# Reading a nanobody interface with a bacterial DUF5678 protein

The target, a bacterial DUF5678 domain-containing protein: MAKQQDELIKVVPVRLSELWRKGLAVYERLREQLEREHWGKYVVIEPESGDYEVAPTRPEALLRMRQRHPDKVFISRRIGFLDKKRW

The starting binder, a nanobody: QVQLVESGGGLVQPGGSLRLSCAASGFTSNIVLMAWFRQAPGKEREGVSWLESSDGSTTYVDSVKDRFTISRHNANNTVYLQMNMLKPEDTAIYYCAALSSDLDGIPGVLDDYWGQGTQVTVSS

The predicted pose of the binder on its target:
Amino acid sequence: MAKQQDELIKVVPVRLSELWRKGLAVYERLREQLEREHWGKYVVIEPESGDYEVAPTRPEALLRMRQRHPDKVFISRRIGFLDKKRW
Amino acid sequence: QVQLVESGGGLVQPGGSLRLSCAASGFTSNIVLMAWFRQAPGKEREGVSWLESSDGSTTYVDSVKDRFTISRHNANNTVYLQMNMLKPEDTAIYYCAALSSDLDGIPGVLDDYWGQGTQVTVSS
């Protein structure tokens, strides 16, 4: 409840909508490569730096990212499952 | 199973109105943000409107400001997009999206979820 929100406030310097937009932009820049090479794996993105990790499982990617970014908020998703058909 | 379901799309004349609905179900963790995105033919998907759960604040892309209104109905995790003064350039597939805390409860990670989309066509 308040504990999780307080921790997110400490690591989110902007509104969540802006953080999410940055994370989506990182994914879009990488989309062609990620979907070609890593379809179905997980990507964990730190939106402010643009750093990311890819792994067959979410815990593997999260572990590596948390070691590099102890206090940041991440966006996590499965590669290719956001939108199967792009225009 | 987490699910976002859009409804309310259709064909409308320029200057007309539509109201889109998005029902969220199956979330066992907190939804922190609900949003509408759209993708017109041959274009990249763009954000349209956002509603933050923490303070109820709303944000809009400039092209829809004063014409579109995002709102939320109570605690059933349903969000609406009222679209007024519709223009041909609003023609797109509209997607509901949500950002929620991690299903496993891991702090500091958020997962996004997307609906299947609903078509809005503005044409005379």

All structures and binding outcomes here were computed predictions, not measurements. Numbering runs sequentially along each chain rather than by an antibody scheme.

On one target helix, Leu16, Ser17 and Trp20 met the nanobody's CDR1 loop and neighbouring residues, including Glu52 of CDR2. The long CDR3 loop paired with a target strand at Phe74 and Ser76, and its aspartates formed salt bridges with target Arg58 and Arg77. Each design was made from the best design so far and compared with it.

## CDR3 along the target strand

Scoring Asp55→Gln + Val109→Lys + Asp112→Ile suggested much poorer binding than the starting design, and the variant could not be placed reliably. In the binder, Val109 had rested against target Leu62 and Phe74, Asp112 had paired with target Arg77, and Asp55 had lacked a steady partner. Adding charge to a hydrophobic contact or removing a salt bridge could each have hurt, but their effects could not be separated.

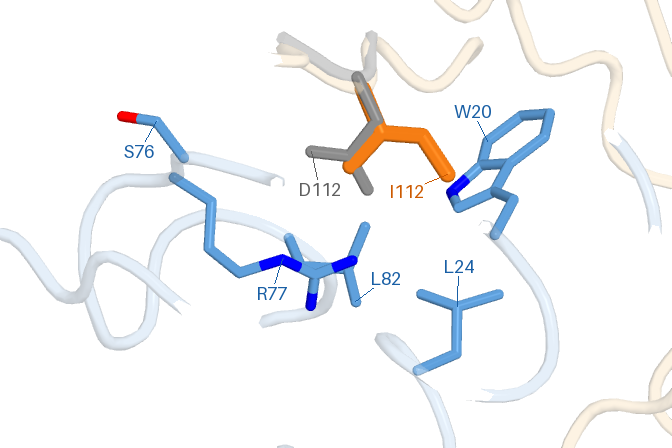
Asp112→Ile laid onto the earlier pose, with the old side chain gray, the new one orange and target residues, including Trp20 and Arg77, blue. Throughout, dashed lines are the polar contacts of just the one model drawn; only those that persist from model to model count as bonds in the text.

Introduced into the starting design, Leu110→Glu severely impaired predicted binding. Binder Leu110 had lain against target Val73 and Ile75 while its backbone hydrogen-bonded to the strand. Glutamate left the complex uncertain, probably because a carboxylate is costly to bury against hydrophobic side chains.

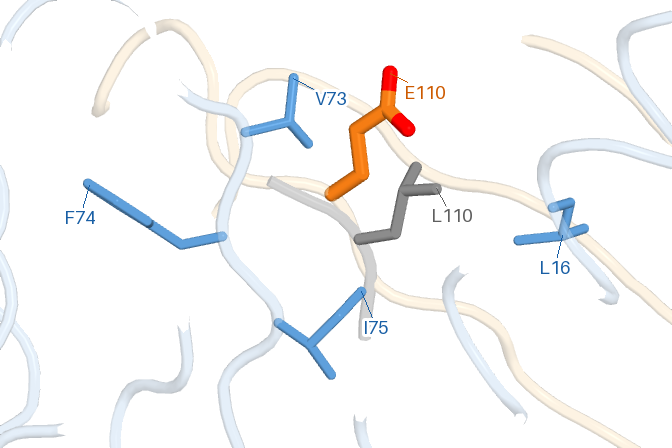
Leu110→Glu beside target Val73, Phe74 and Ile75.

## Around the target's Trp20 helix

The Glu52→Arg variant's computed affinity declined sharply, with no dependable placement. Binder Glu52 had hydrogen-bonded to the backbone of target Leu16 and Ser17. Exposed amides at the start of a helix suit a negatively charged acceptor, a role arginine cannot fill.

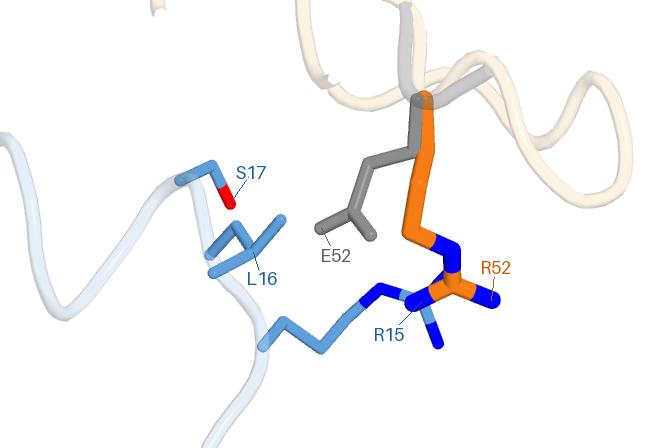
Glu52→Arg laid onto the earlier pose, near target Arg15, Leu16 and Ser17.

For Val32→Pro, the interface was predicted to bind far worse, and its geometry was unresolved. This CDR1 valine had touched target Leu16. Proline is also nonpolar, but it restricts the backbone and lacks an amide hydrogen, so it may have distorted the loop.

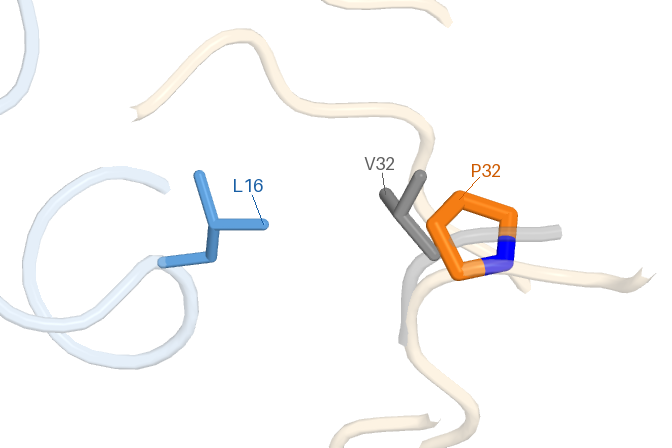
Val32→Pro laid onto the earlier pose, beside target Leu16.

Evaluating Asp112→Asn suggested much poorer binding. The asparagine still lay against target Trp20 and gained a hydrogen bond to the backbone of target Ser76, but the salt bridge to target Arg77 was gone. Since the two side chains are nearly the same size, the result pointed to the importance of the charge.

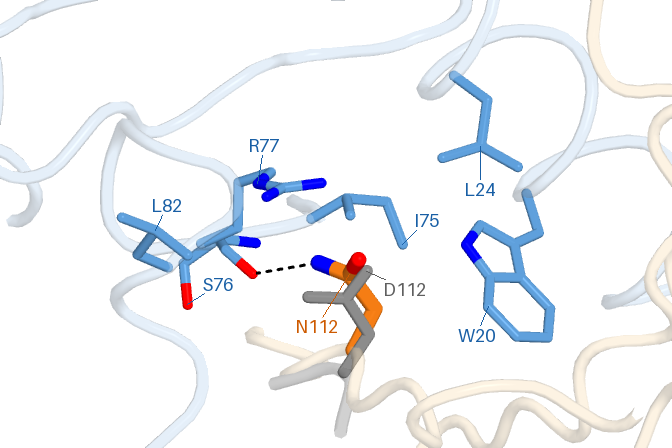
Asp112→Asn among target Trp20, Ser76 and Arg77.

Swapped into the starting design, Leu33→Val + Ser53→Thr + Ile106→Phe boosted predicted binding, and all three were carried forward. Binder Val33 kept leucine's contacts with target Leu16, Ser17 and Trp20. Binder position 53 still had no steady partner, and position 106 lost its contact with target Leu62. As the pose shifted, binder Glu52 added a hydrogen bond to target Ser17, and binder Pro107 reached target Asp71 and Lys72. This reseating may have helped, but no single mutation could be credited.

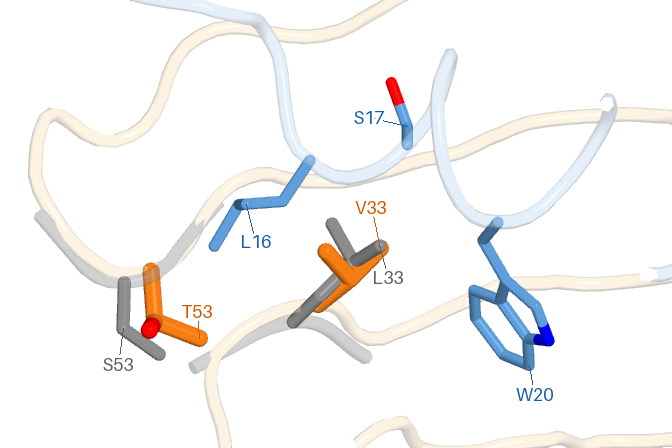
Leu33→Val + Ser53→Thr with target Leu16, Ser17 and Trp20.

With Val33→Trp, modelled affinity fell far below that of the new best design so far. The tryptophan hydrogen-bonded to target Ser17 and touched target Trp20, but left target Leu16. The binder shifted, gaining some CDR3 contacts while its Ala35, Phe37 and Arg45 parted from target Trp20, Leu24 and Asp83, respectively. The large ring probably prevented a close fit against the helix.

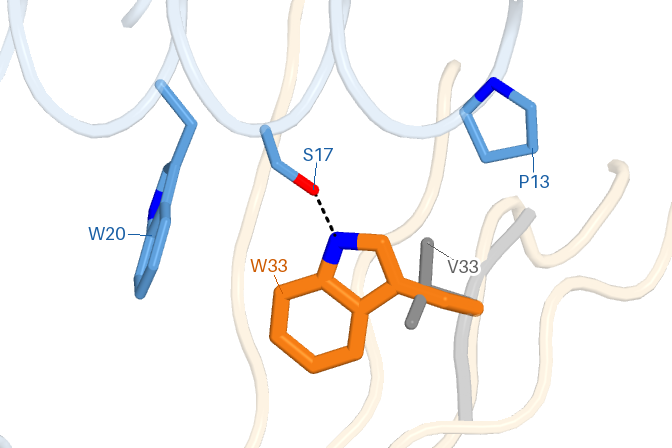
Val33→Trp near target Ser17 and Trp20, with the old binder laid onto the new pose.

The Glu52→Phe interface was expected to bind much worse, and no trustworthy arrangement emerged. A phenyl ring cannot replace glutamate's hydrogen bonds to target Leu16 and Ser17, which plausibly explained the loss.

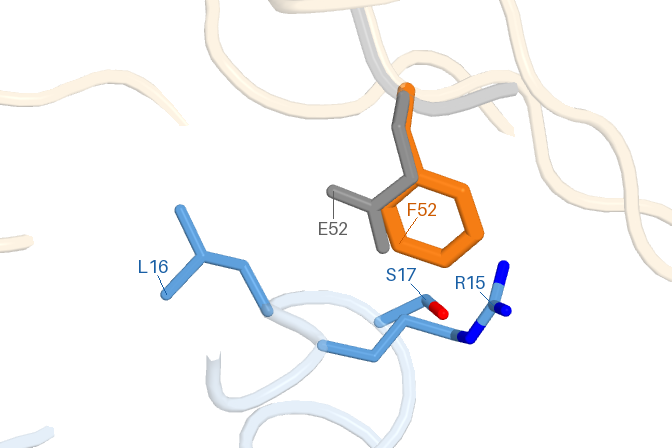
Glu52→Phe laid onto the earlier pose, near target Arg15, Leu16 and Ser17.

Calculations on Glu52→Gln + Asp112→Asn + Tyr113→Phe suggested far poorer binding and left the binder's position in doubt. The mutations neutralized the acids facing target Ser17 and Arg77, whereas binder Tyr113 had made no lasting contact. Asp112→Asn had already been damaging alone, so this design did not establish whether glutamine could serve at position 52.

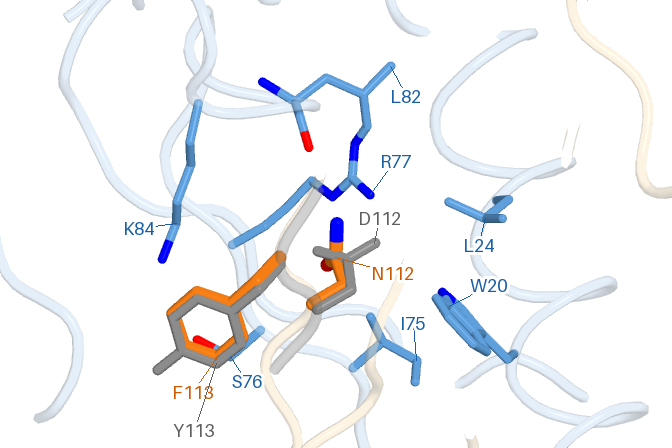
Asp112→Asn + Tyr113→Phe laid onto the earlier pose, near target Trp20, Arg77 and Lys84.

## CDR3 between target helices

Added to the best design so far, Ser101→Arg greatly boosted predicted binding and was carried forward. The serine had had no steady partner, but the longer arginine reached the target's N-terminal helix, lying against Gln5 and Asp6 and forming a salt bridge with the latter. In the shifted pose, binder Asp102 made a backbone hydrogen bond to target Gln5, and binder Phe106 settled against target Pro59 and Leu62. These gains apparently outweighed the packing lost by binder Pro107 and Val109.

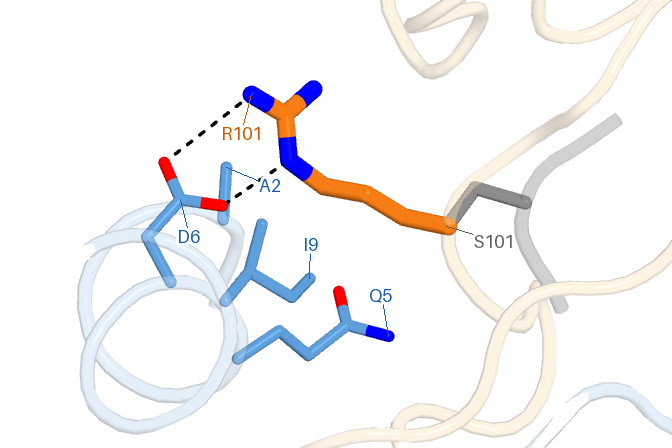
Ser101→Arg beside target Gln5, Asp6 and Ile9.

In silico, the Phe106→Tyr variant's affinity was on par with the Arg101 design, so phenylalanine stayed. Tyrosine kept the contact with target Leu62, lost target Pro59 and made a backbone hydrogen bond to target Gln5, while binder Leu110 left target Ile75. The added hydroxyl seemed to offer no net advantage.

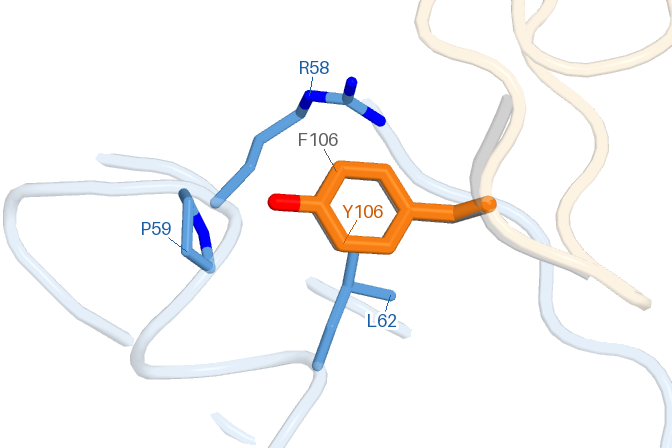
Phe106→Tyr near target Arg58, Pro59 and Leu62.

## Both sides of target Trp20

For Val33→Asn, the modelled interface bound far worse. Of valine's target partners, Leu16, Ser17 and Trp20, asparagine retained only Ser17. The pose shifted, and binder Ala35 and Phe37 again lost target Trp20 and Leu24. A polar amide probably suited this largely hydrophobic patch poorly.

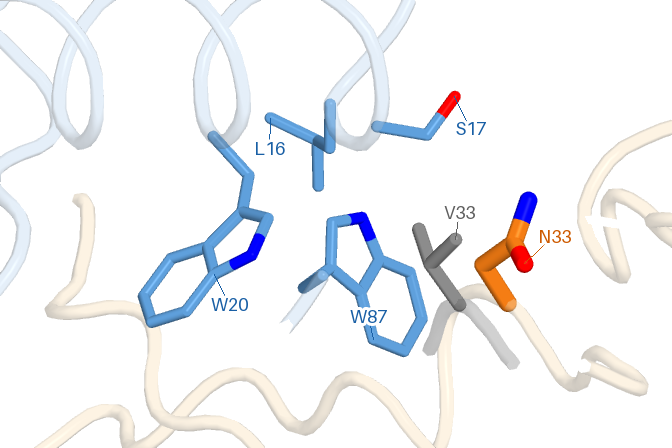
Val33→Asn beside target Leu16, Ser17 and Trp20.

Scoring Ala98→Ser + Gly105→Leu + Asp112→Ser suggested poorer binding. Binder positions 98 and 105 only grazed the target before and after. Binder Ser112 stayed against target Trp20 and paired backbones with target Ser76, but lost aspartate's hydrogen bond to that tryptophan and its salt bridge to target Arg77. The missing charge was a likely contributor, though it was not isolated here.

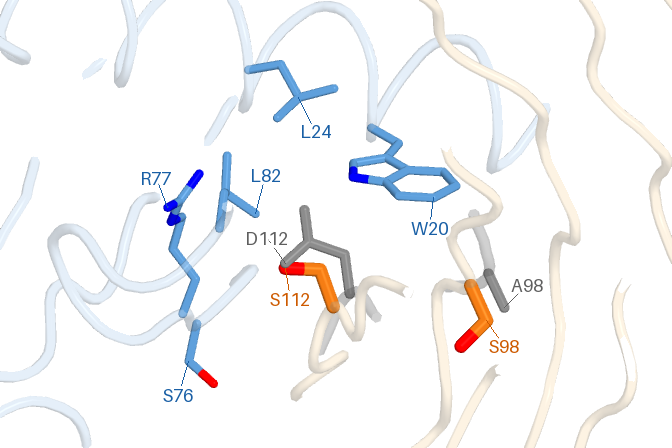
Asp112→Ser + Ala98→Ser with target Trp20, Ser76 and Arg77.

## The middle of CDR3

Placed in the best design so far, Ala97→Ser + Arg101→Gln + Pro107→Gln strongly impaired predicted binding. Binder Ser97 still touched target Trp20, and binder Gln107 kept the backbone hydrogen bond to target Arg66. Binder Gln101, however, no longer held target Gln5 or Asp6. That was the clearest loss, although added polarity at position 97 or a looser loop without proline could have contributed.

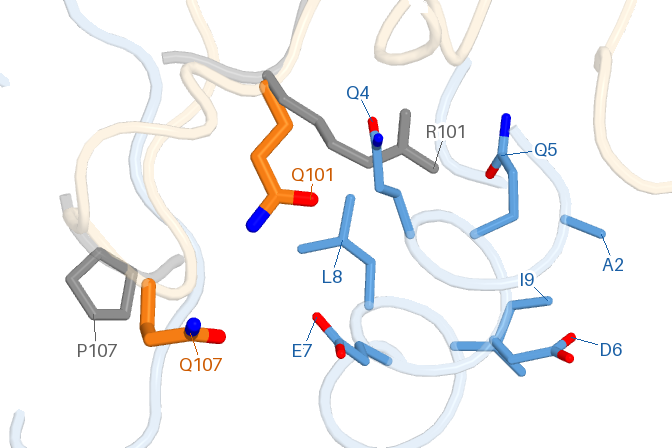
Arg101→Gln + Pro107→Gln with target Gln5, Asp6 and Ile9.

The Gly108→Asp variant's computed affinity declined steeply. Glycine had paired backbones with target Phe74. The aspartate, in a different pose, instead engaged target Ser76, Trp20 and Arg77, forming a salt bridge with the last. These attractive contacts apparently did not make up for abandoning the original strand pairing.

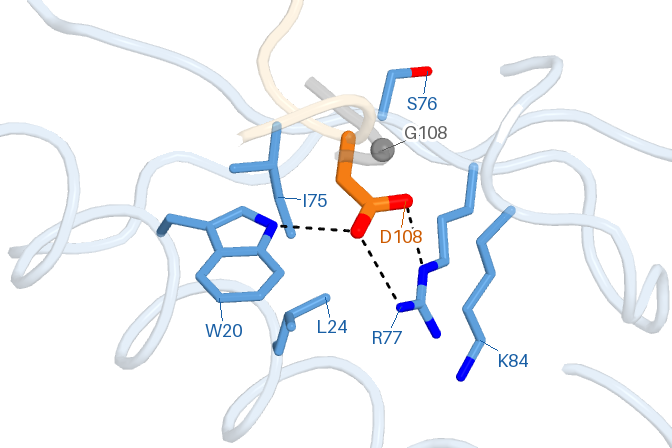
Gly108→Asp near target Trp20, Ser76 and Arg77, with the old binder laid onto the new pose.

With Phe106→Ser, the interface was predicted to bind about as well as before, and the mutation was not kept. Serine only brushed target Gln5 and Leu62, and binder Asp102 lost its salt bridge to target Arg58. The ring's packing against target Pro59 and Leu62 therefore seemed dispensable.

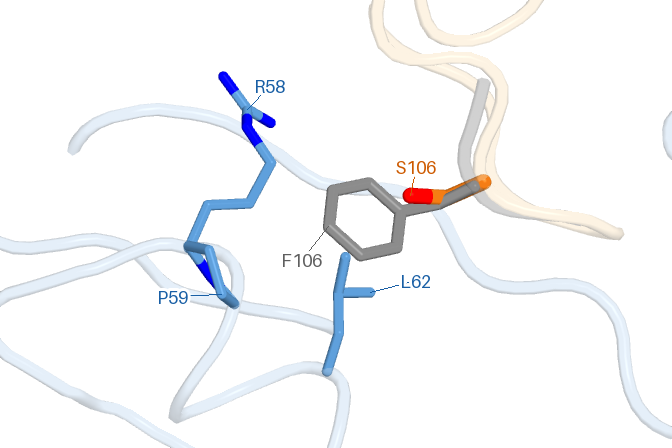
Phe106→Ser near target Arg58, Pro59 and Leu62.

Modelling Gly108→Ala suggested poorer binding. The backbone hydrogen bond to target Phe74 survived, and neighbouring residues gained some packing. However, binder Arg101 no longer packed against target Asp6, and binder Asp102 and Phe106 lost contacts with target Gln5 and Pro59, respectively. Even a methyl group may have disturbed a loop shape that glycine allowed.

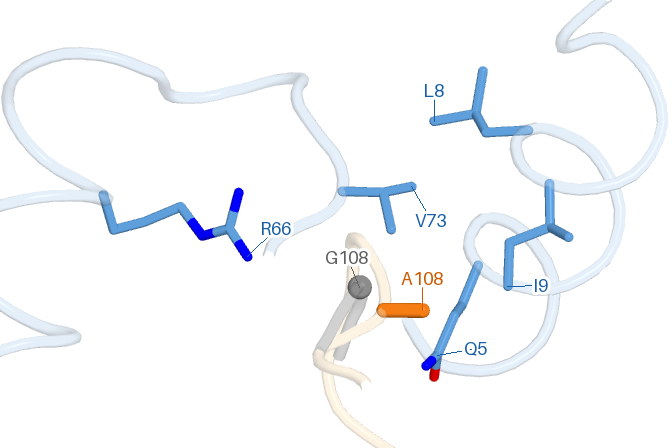
Gly108→Ala among target Leu8, Ile9, Arg66 and Val73.

## The interface as a whole

The best design overall carried Leu33→Val + Ser53→Thr + Ser101→Arg + Ile106→Phe. It was predicted to bind far better than the starting nanobody, with a confidently modelled interface.

Its sequence: QVQLVESGGGLVQPGGSLRLSCAASGFTSNIVVMAWFRQAPGKEREGVSWLETSDGSTTYVDSVKDRFTISRHNANNTVYLQMNMLKPEDTAIYYCAALSRDLDGFPGVLDDYWGQGTQVTVSS

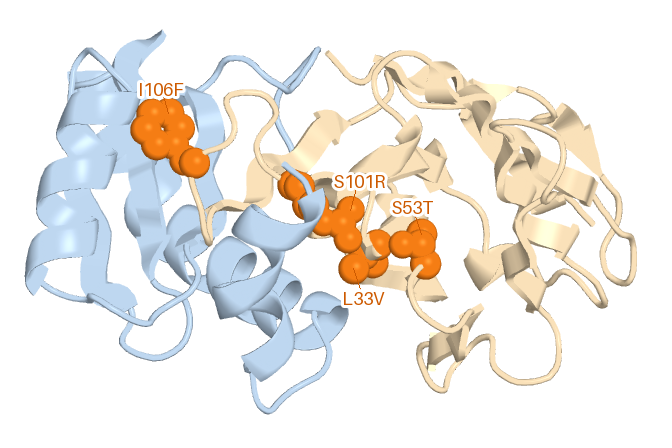
The final complex, with the target pale blue, the binder pale orange and the side chains that differ from the start as orange spheres.

The predictions favored a binder with a compact hydrophobic centre and well-placed charges around it. At the centre, they preferred a modest aliphatic side chain at binder position 33 against target Leu16 and Trp20, valine at position 32, and leucine at position 110 along the target strand, with glycine at position 108. Around these, they favored binder Glu52 at the start of the target's Trp20 helix, binder Asp112 facing target Arg77, and binder Arg101 reaching target Asp6. Binder position 106 was permissive, accepting either an aromatic ring or serine.

The predictions argued against proline at binder position 32, a bulky or polar residue at 33, arginine or phenylalanine at 52, an added side chain at 108, a negative charge at 110 and loss of the negative charge at 112.